# Swapping side chains in a minibinder

The target is the large polyvalent protein associated domain-containing protein from Flavobacteriales.

Target sequence: METKEFKIQVPEGYEIDIKHSTFENIIFRKVERKLPKKWEDLENVNGHYVDSWGDVRCYYGVNTPDHTNKNIFPTKEEAEACVALAQLCQLRDRYNDGWKPNWNSKAETKYVIEIFKNNIAKNLYGGKRRILAFKTEELRDKFLENFEDLIEIAKPLL

Starting binder: GEAEEDEPAFFEIDGTRVIAEFFKESDETLLVVARVIRNPRISAAGVDLSGLGARISPNSPPSNIQVEFIMPKGVEVDEVERQVARIVRALQRR

The predicted pose of the binder on its target:
């Protein structure tokens, strides 16, 4: 028995809607990549974490989200940056000696260290929030002088 | 582009760096806070900016001259730069 075949041309970015198609009327629907709407929707959490001793450890396997794995970074560099950032926040608070930036005060100048075009940079803002913010230019400059290497490690999270 | 809240603008006027931030003042206006970076060519001493619609902030920090002025919402960054240029030139030593 002889047969003939027709190849259906599927438009780019579409798929056949089997539920709504008939042999006489093929319906195409747009393929949508489902993005998670909450952390628990992730199919797997793998990467690196910071243990209770401050060491970066691997965490790989078939690991669905749960209460035990909320601290997994996708890369070693991000996990290392997490440690460095925690150290920098402690050092910043010590340099500021209890001063806290008021980011709702447009008149209060904050002297900041930020990442600009992938490089450590100095700036000053009234309203543009930065984690590494200092009361005075002298404190900001001394901090950068002393901790440039640590800031470089933290860069992925700045 | 238009001046937007929480998007600082960076200018250089006659070799002087300026950092401008934009804040809501009313439904139709923005407050511009411009920090003119200290250098030997710039002084606030005896300068009155009121003829330009601007003032030097009473709490201006030592590392910059902080100047405040009002612009309409929707103002282009280039128009802000022209006003900043007038201010910077008024701050230049004679």
């Amino acid at each position: 028995m002889e047969t003939k075949e027709f190849k259906i041309q599927v438009p780019e970015g579409y798929e056949i809607d089997i539920k709504h198609s008939t042999f006489e009327n093929i319906i195409f629907r747009k393929v949508e990549r489902k993005l998670p709407k909450k952390w628990e929707d992730l199919e797997n959490v793998n990467g690196h974490y910071v243990d209770s001793w401050g060491d970066v450890r691997c965490y790989y396997g078939v690991n669905t989200p749960d209460h035990t794995n909320k601290n997994i970074f996708p890369t070693k560099e991000e996990a290392e940056a997490c440690v460095a950032l925690a150290q920098l926040c402690q050092l910043r608070d010590r340099y500021n000696d209890g001063w806290k930036p008021n980011w709702n005060s447009k008149a209060e100048t904050k002297y900041v260290i930020e990442i600009f075009k992938n490089n450590i940079a100095k700036n000053l803002y009234g309203g543009k929030r930065r984690i590494l913010a200092f009361k005075t230019e002298e404190l900001r400059d001394k901090f950068l002088e002393n901790f440039e290497d640590l800031i470089e490690i933290a860069k992925p999270l700045l | 582009g238009e001046a937007e809240e929480d998007e600082p603008a960076f200018f250089e006027i006659d070799g002087t760096r300026v950092i401008a931030e934009f804040f809501k003042e009313s439904d139709e206006t923005l407050l511009v806070v411009a920090r003119v970076i200290r250098n030997p060519r710039i002084s606030a001493a005896g300068v009155d900016l009121s003829g330009l619609g601007a003032r030097i902030s009473p709490n201006s920090p030592p590392s910059n001259i902080q100047v405040e002025f009002i612009m309409p919402k929707g103002v282009e960054v280039d128009e802000v730069e022209r006003q900043v240029a007038r201010i910077v030139r008024a701050l230049q030593r004679r």

All structures and binding outcomes here are computed predictions, and none has been measured.

## Variant 1

Is it true that p.Ile19Leu with p.Phe23Tyr would leave binding unaffected?

No, predicted binding drops sharply. In the starting binder, Ile19 packs against target Leu124 and Tyr125, and Phe23 against target Lys106 and Gly127. The variant has no reliable bound structure, so a poor fit of the shifted branch or added hydroxyl is only a guess.

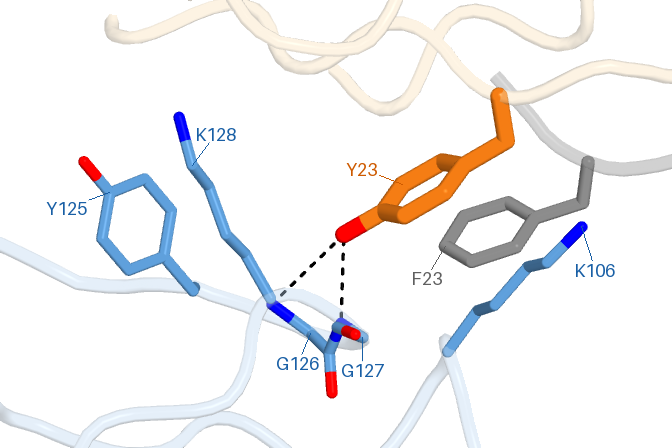
Binder p.Phe23Tyr, with the old side chain gray, the new one orange, and target residues, including Lys106 and Gly127, blue. The close-ups each come from a single predicted structure, whose polar contacts are dashed; the text counts only contacts that most of the models share.

## Variant 2

Should I prioritize p.Glu21Asp with p.Arg35Tyr?

No, predicted binding falls steeply. Binder Glu21 hydrogen-bonds to the target backbone at Gly126, Gly127 and Lys128, while binder Arg35 bonds to target Thr109 and the Lys106 backbone. Aspartate may be too short, and tyrosine too rigid, to reproduce these bonds.

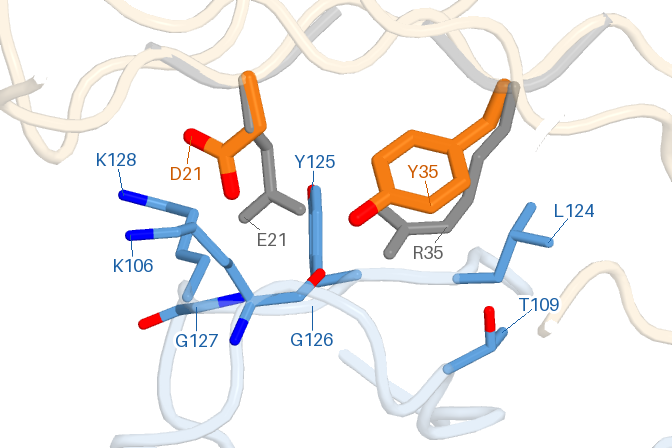
Swaps p.Arg35Tyr and p.Glu21Asp, overlaid on the earlier pose, with target Lys106, Thr109 and Gly127.

## Variant 3

Would the binder bind better or worse after p.Pro8Trp, p.Phe23Asp and p.Ser63Thr?

Much worse, the prediction suggests. Binder Pro8 rests against target Tyr125 and Lys128, and binder Ser63 hydrogen-bonds to target Tyr111. Added bulk in either loop could interfere, as could losing the ring of binder Phe23.

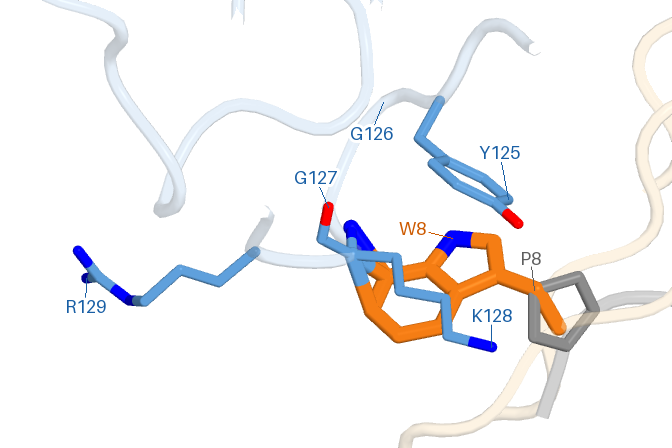
Swap p.Pro8Trp with target Tyr125 through Arg129.

## Variant 4

Is the variant with p.Arg35Tyr, p.Asn59Ile and p.Asn64Trp an improvement or a regression?

A large predicted regression. Besides replacing binder Arg35, it removes binder Asn59, which hydrogen-bonds to the target Ala107 backbone, and enlarges binder residue 64 beside target Leu124. Lost hydrogen bonds and crowding are both plausible causes.

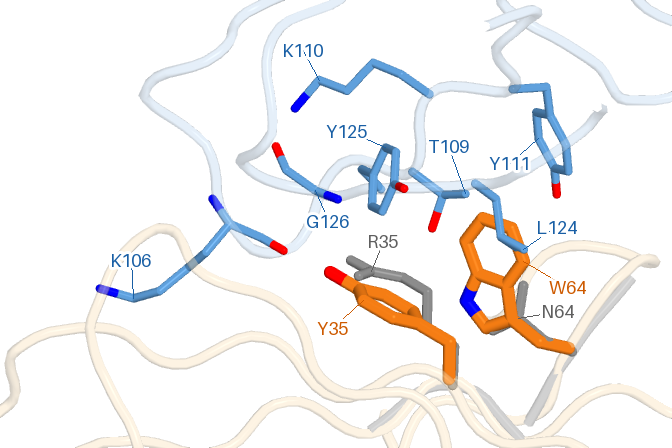
Swaps p.Arg35Tyr and p.Asn64Trp, overlaid on the earlier pose, with target Thr109, Tyr111 and Leu124.

## Variant 5

Could you tell me whether p.Leu31Glu with p.Gln66Phe is likely to hurt the interaction?

No, it is predicted to help, and this variant becomes the current lead. Binder Leu31 only packs against target Lys106, whereas Glu31 keeps that packing and adds a salt bridge. Binder residue 66 trades a hydrogen bond to target Thr109 for packing against Lys106 and Ala107.

Elsewhere, binder Asn59 loses its backbone bond and Asn64 its packing. The new charge pair may outweigh these losses, though neither swap is tested alone.

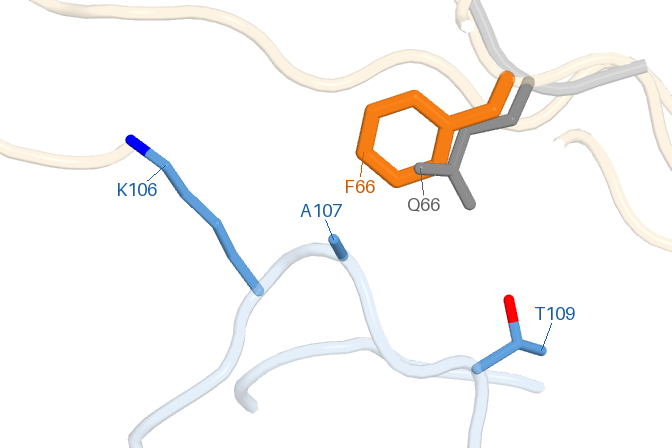
Swap p.Gln66Phe with target Lys106, Ala107 and Thr109.

## Variant 6

Is it true that p.Ser63Asp, p.Asn64His and p.Phe66Ile would leave binding unaffected?

No, predicted binding rises, and all three join Glu31 in the current lead. Where binder Asn64 only grazes the target, His64 hydrogen-bonds to target Thr109 and packs against it and Leu124. Binder Asp63 keeps serine's bond and packing with target Tyr111, despite lying near the negative target Glu137.

Binder Ile66 gives up most of phenylalanine's contact, while binder Val33 now meets target Lys106. Histidine's compact, polar ring may explain the gain, but its effect is not isolated.

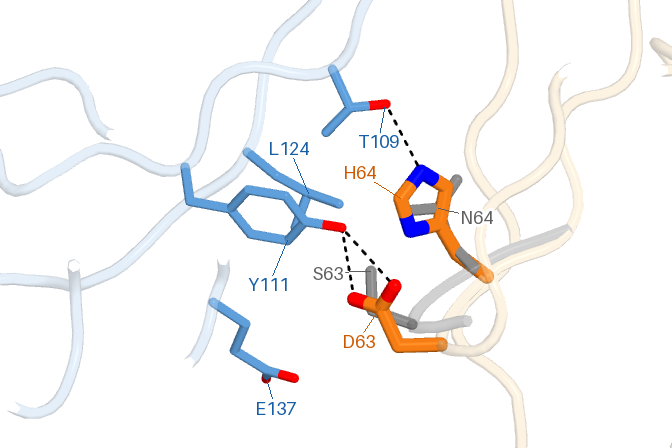
Swaps p.Ser63Asp and p.Asn64His with target Thr109, Tyr111, Leu124 and Glu137.

## Variant 7

Should I prioritize p.Glu28Asp, p.Asn59Glu and p.Pro61Gly?

There is no particular reason to: predicted binding is about the same, so the current lead stays. Binder residue 28 has no lasting contact either way, and Gly61 loses proline's faint ones. Binder Glu59 packs against target Ala107 and binder Arg35 gains a bond to that residue's backbone, but binder Glu31 loses its packing against target Lys106. These shifts may cancel.

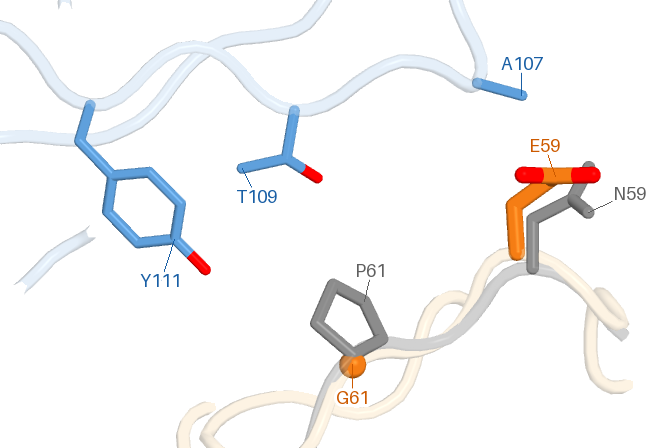
Swaps p.Asn59Glu and p.Pro61Gly with target Ala107, Thr109 and Tyr111.

## Variant 8

Would binding be better or worse after p.Ala45Glu and p.Asn59Glu?

Neither, it is predicted to be similar, and the swaps are not kept. Binder residue 45 makes no steady contact before or after. Binder Glu59 again gains packing against target Ala107 while binder Glu31 loses its own, apparently an even trade.

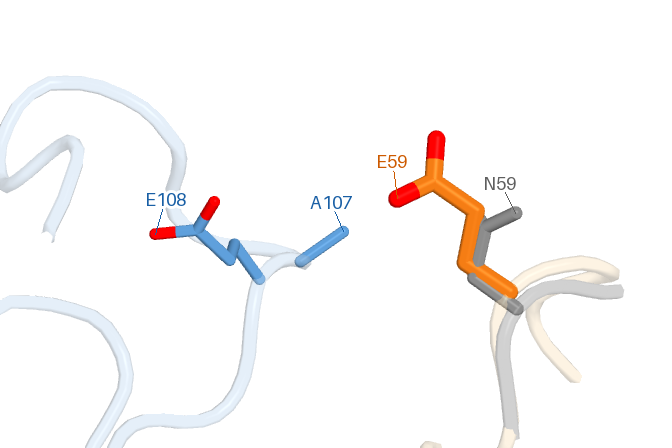
Swap p.Asn59Glu with target Ala107 and Glu108.

## Variant 9

Is combining p.Ile19Tyr, p.Phe23Gln and p.Asn59Phe an improvement or a regression over the current lead?

A severe predicted regression. Binder Asn59 only brushes target Ala107, so the strand swaps are likelier causes. Tyrosine may crowd target Leu124 and Tyr125, and glutamine offers no ring to cover target Lys106 and Gly127.

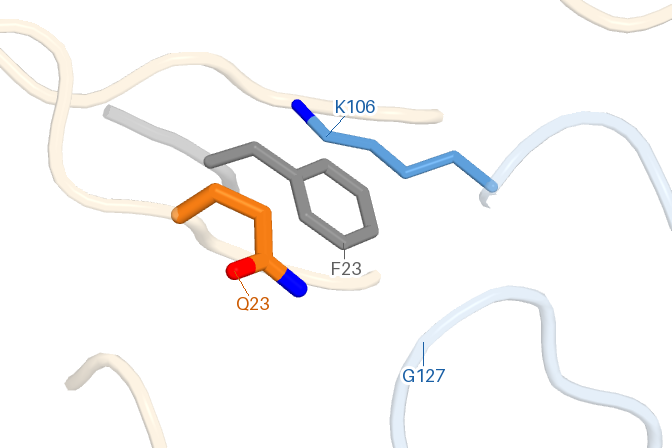
Swap p.Phe23Gln with target Lys106 and Gly127.

## Variant 10

Could you let me know whether p.Phe23Trp with p.Ile37Leu is likely to hurt?

No, the modelled interaction stays about the same, and the current lead is retained. Binder Trp23 keeps phenylalanine's contacts and also reaches target Asn104 and Gly126, while binder Leu37 loses most of isoleucine's contact with target Leu124. A larger ring appears to fit, though any benefit may be offset.

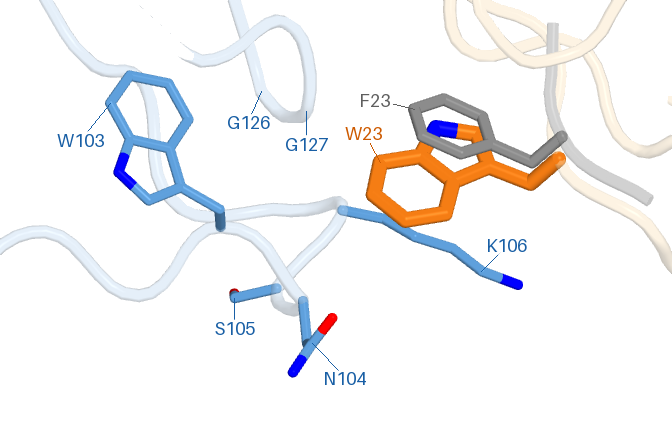
Swap p.Phe23Trp with target Asn104, Lys106, Gly126 and Gly127.

## Variant 11

Is it true that p.Glu21Leu with p.Val33Ile would leave binding unaffected?

No, predicted binding drops heavily. Leucine's side chain cannot accept the hydrogen bonds that binder Glu21 receives from the target backbone. Enlarging binder Val33 might also crowd target Lys106.

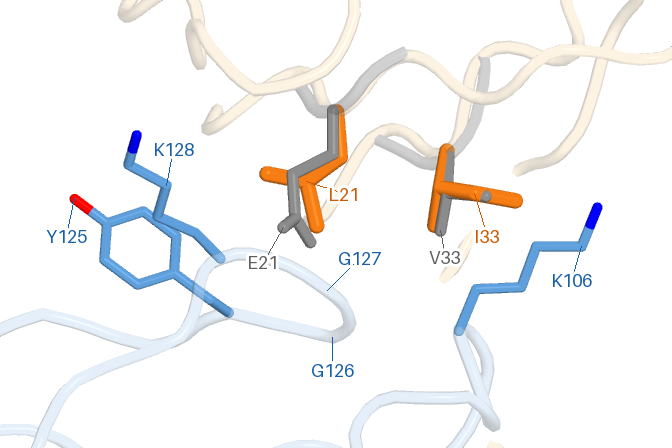
Swaps p.Glu21Leu and p.Val33Ile, overlaid on the earlier pose, with target Lys106 and Tyr125 through Lys128.

## Variant 12

Should I prioritize p.Asp6Glu, p.Glu21Asp and p.Arg35Ala when choosing binders to make?

No, expected binding is far weaker. Binder Asp6 has a backbone hydrogen bond with target Lys128, which may or may not survive. Binder Asp21 keeps the charge with less reach, and Ala35 lacks arginine's means of bonding to target Lys106 and Thr109.

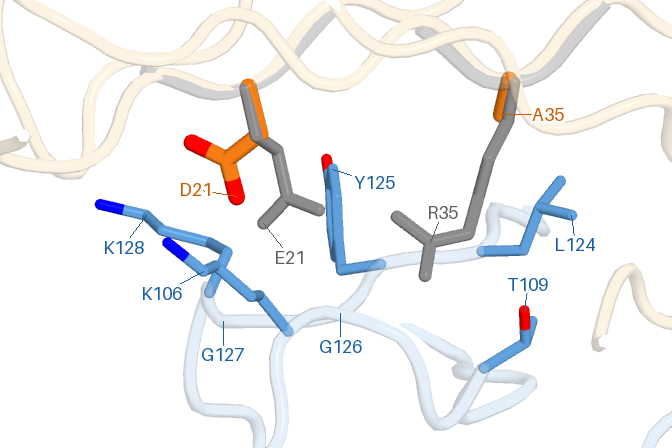
Swaps p.Glu21Asp and p.Arg35Ala, overlaid on the earlier pose, with target Lys106, Thr109 and Lys128.

## Variant 13

Would the binder bind better or worse after p.Ile19Gln, p.Arg35Gln and p.His64Asp?

Far worse, by prediction. All three original binder residues pack against target Leu124. Their polar or shorter replacements probably cover this hydrophobic side chain poorly, and may also forfeit hydrogen bonds to target Thr109.

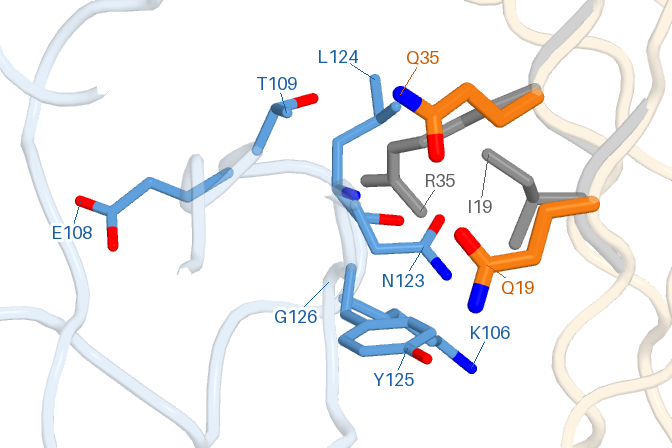
Swaps p.Arg35Gln and p.Ile19Gln, overlaid on the earlier pose, with target Thr109, Leu124 and Tyr125.

## Variant 14

Is the variant with p.Phe23Tyr, p.Arg35Gln and p.Ile66Val an improvement or a regression?

A major predicted regression. Binder Ile66 has little contact to lose. Suspicion falls instead on glutamine, which lacks the reach and charge of binder Arg35, and on the added hydroxyl near target Lys106 and Gly127.

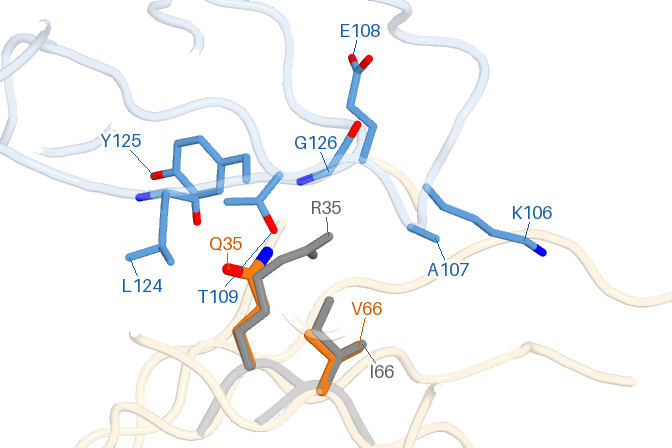
Swaps p.Arg35Gln and p.Ile66Val, overlaid on the earlier pose, with target Lys106, Ala107 and Thr109.

## Variant 15

Could you tell me whether p.Glu21Ala, p.Pro61Tyr and p.Asp63Asn are likely to hurt?

Yes, they are predicted to hurt badly. Binder Asn63 removes a like charge near target Glu137, but any relief seems overwhelmed. Alanine cannot make the side-chain bonds of binder Glu21, and tyrosine adds bulk where binder Pro61 skims target Thr109 and Tyr111.

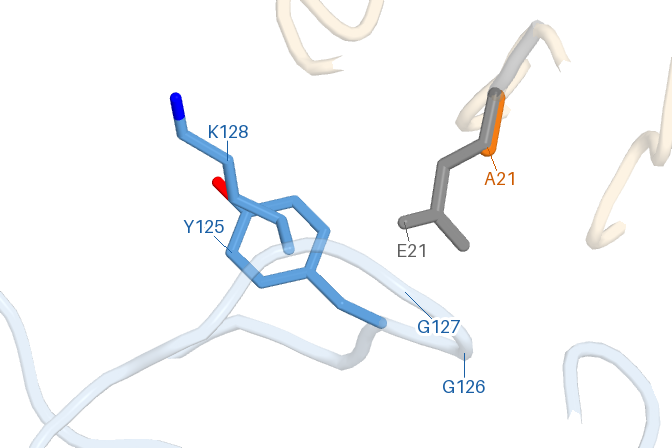
Swap p.Glu21Ala, overlaid on the earlier pose, with target Tyr125 through Lys128.

## Variant 16

Is it true that p.Ile19Asn, p.Glu21Met and p.Arg35Met would leave binding unaffected?

No, computed binding drops greatly. Methionine offers length without the hydrogen-bonding groups of binder Glu21 or Arg35, while binder Asn19 brings a polar group to target Leu124 and Tyr125. The chemistry is plausibly mismatched at all three sites.

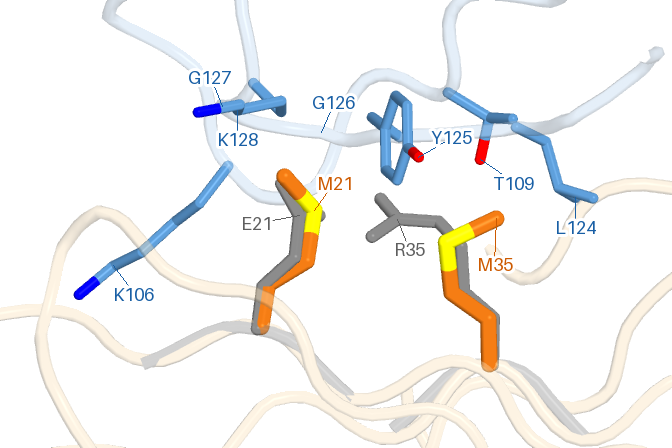
Swaps p.Arg35Met and p.Glu21Met, overlaid on the earlier pose, with target Lys106, Thr109 and Gly127.

## Variant 17

Should I prioritize p.Asp6His with p.His64Tyr?

No, predicted binding falls a long way. Tyrosine may be too large for the place binder His64 occupies against target Thr109 and Leu124. Replacing binder Asp6 also removes a negative charge near target Lys128. Without a dependable bound structure, the cause remains open.

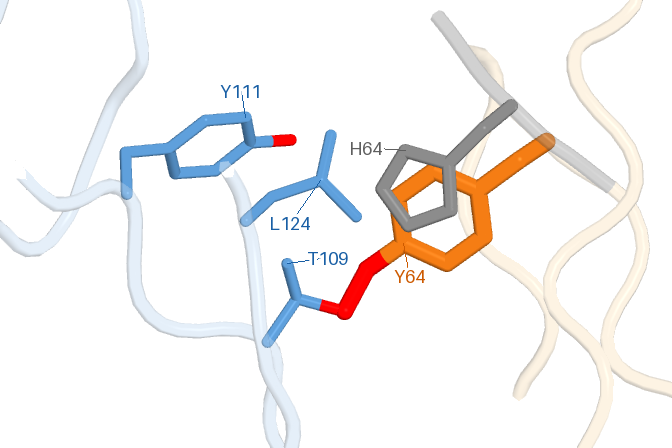
Swap p.His64Tyr with target Thr109, Tyr111 and Leu124.

## The resulting design

Variant 6 is the overall best, predicted to bind far better than the start. Its net swaps are p.Leu31Glu, p.Ser63Asp, p.Asn64His and p.Gln66Ile.

Final binder: GEAEEDEPAFFEIDGTRVIAEFFKESDETLEVVARVIRNPRISAAGVDLSGLGARISPNSPPDHIIVEFIMPKGVEVDEVERQVARIVRALQRR

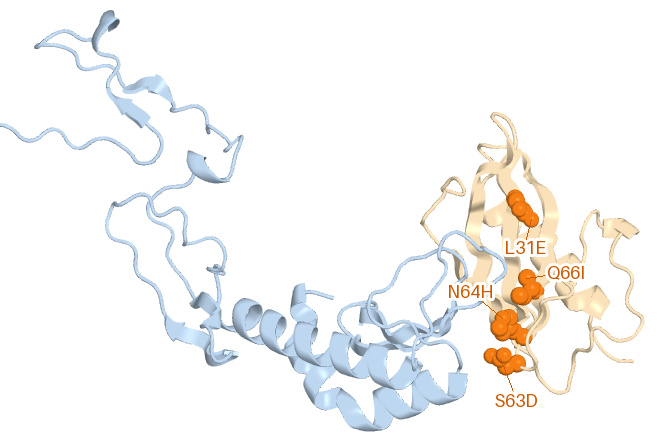
The final complex, with the target pale blue, the binder pale orange and side chains that differ from the start as orange spheres.

## What this target wants

The predictions favor binder Glu21 and Arg35, long charged side chains that hydrogen-bond to the backbone of target loops. They also favor binder Ile19, which joins Pro8, Phe10 and Ile37 in covering the target's Leu124 and Tyr125. Every variant replacing binder residue 19, 21 or 35 fares far worse, although no swap is tested alone.

Around target Lys106, the favored binder offers an acidic Glu31, a small hydrophobic Val33, and phenylalanine or tryptophan at 23. Binder His64 spans target Thr109 and Leu124, and binder Asp63 hydrogen-bonds to target Tyr111.

The binder loop swaps to Asp28, Glu45, Glu59 and Gly61 bring little predicted change. The predictions argue against shortening or neutralizing binder residues 21 and 35, replacing Ile19, putting tyrosine, glutamine or aspartate at 23, or placing aspartate or a larger ring at 64.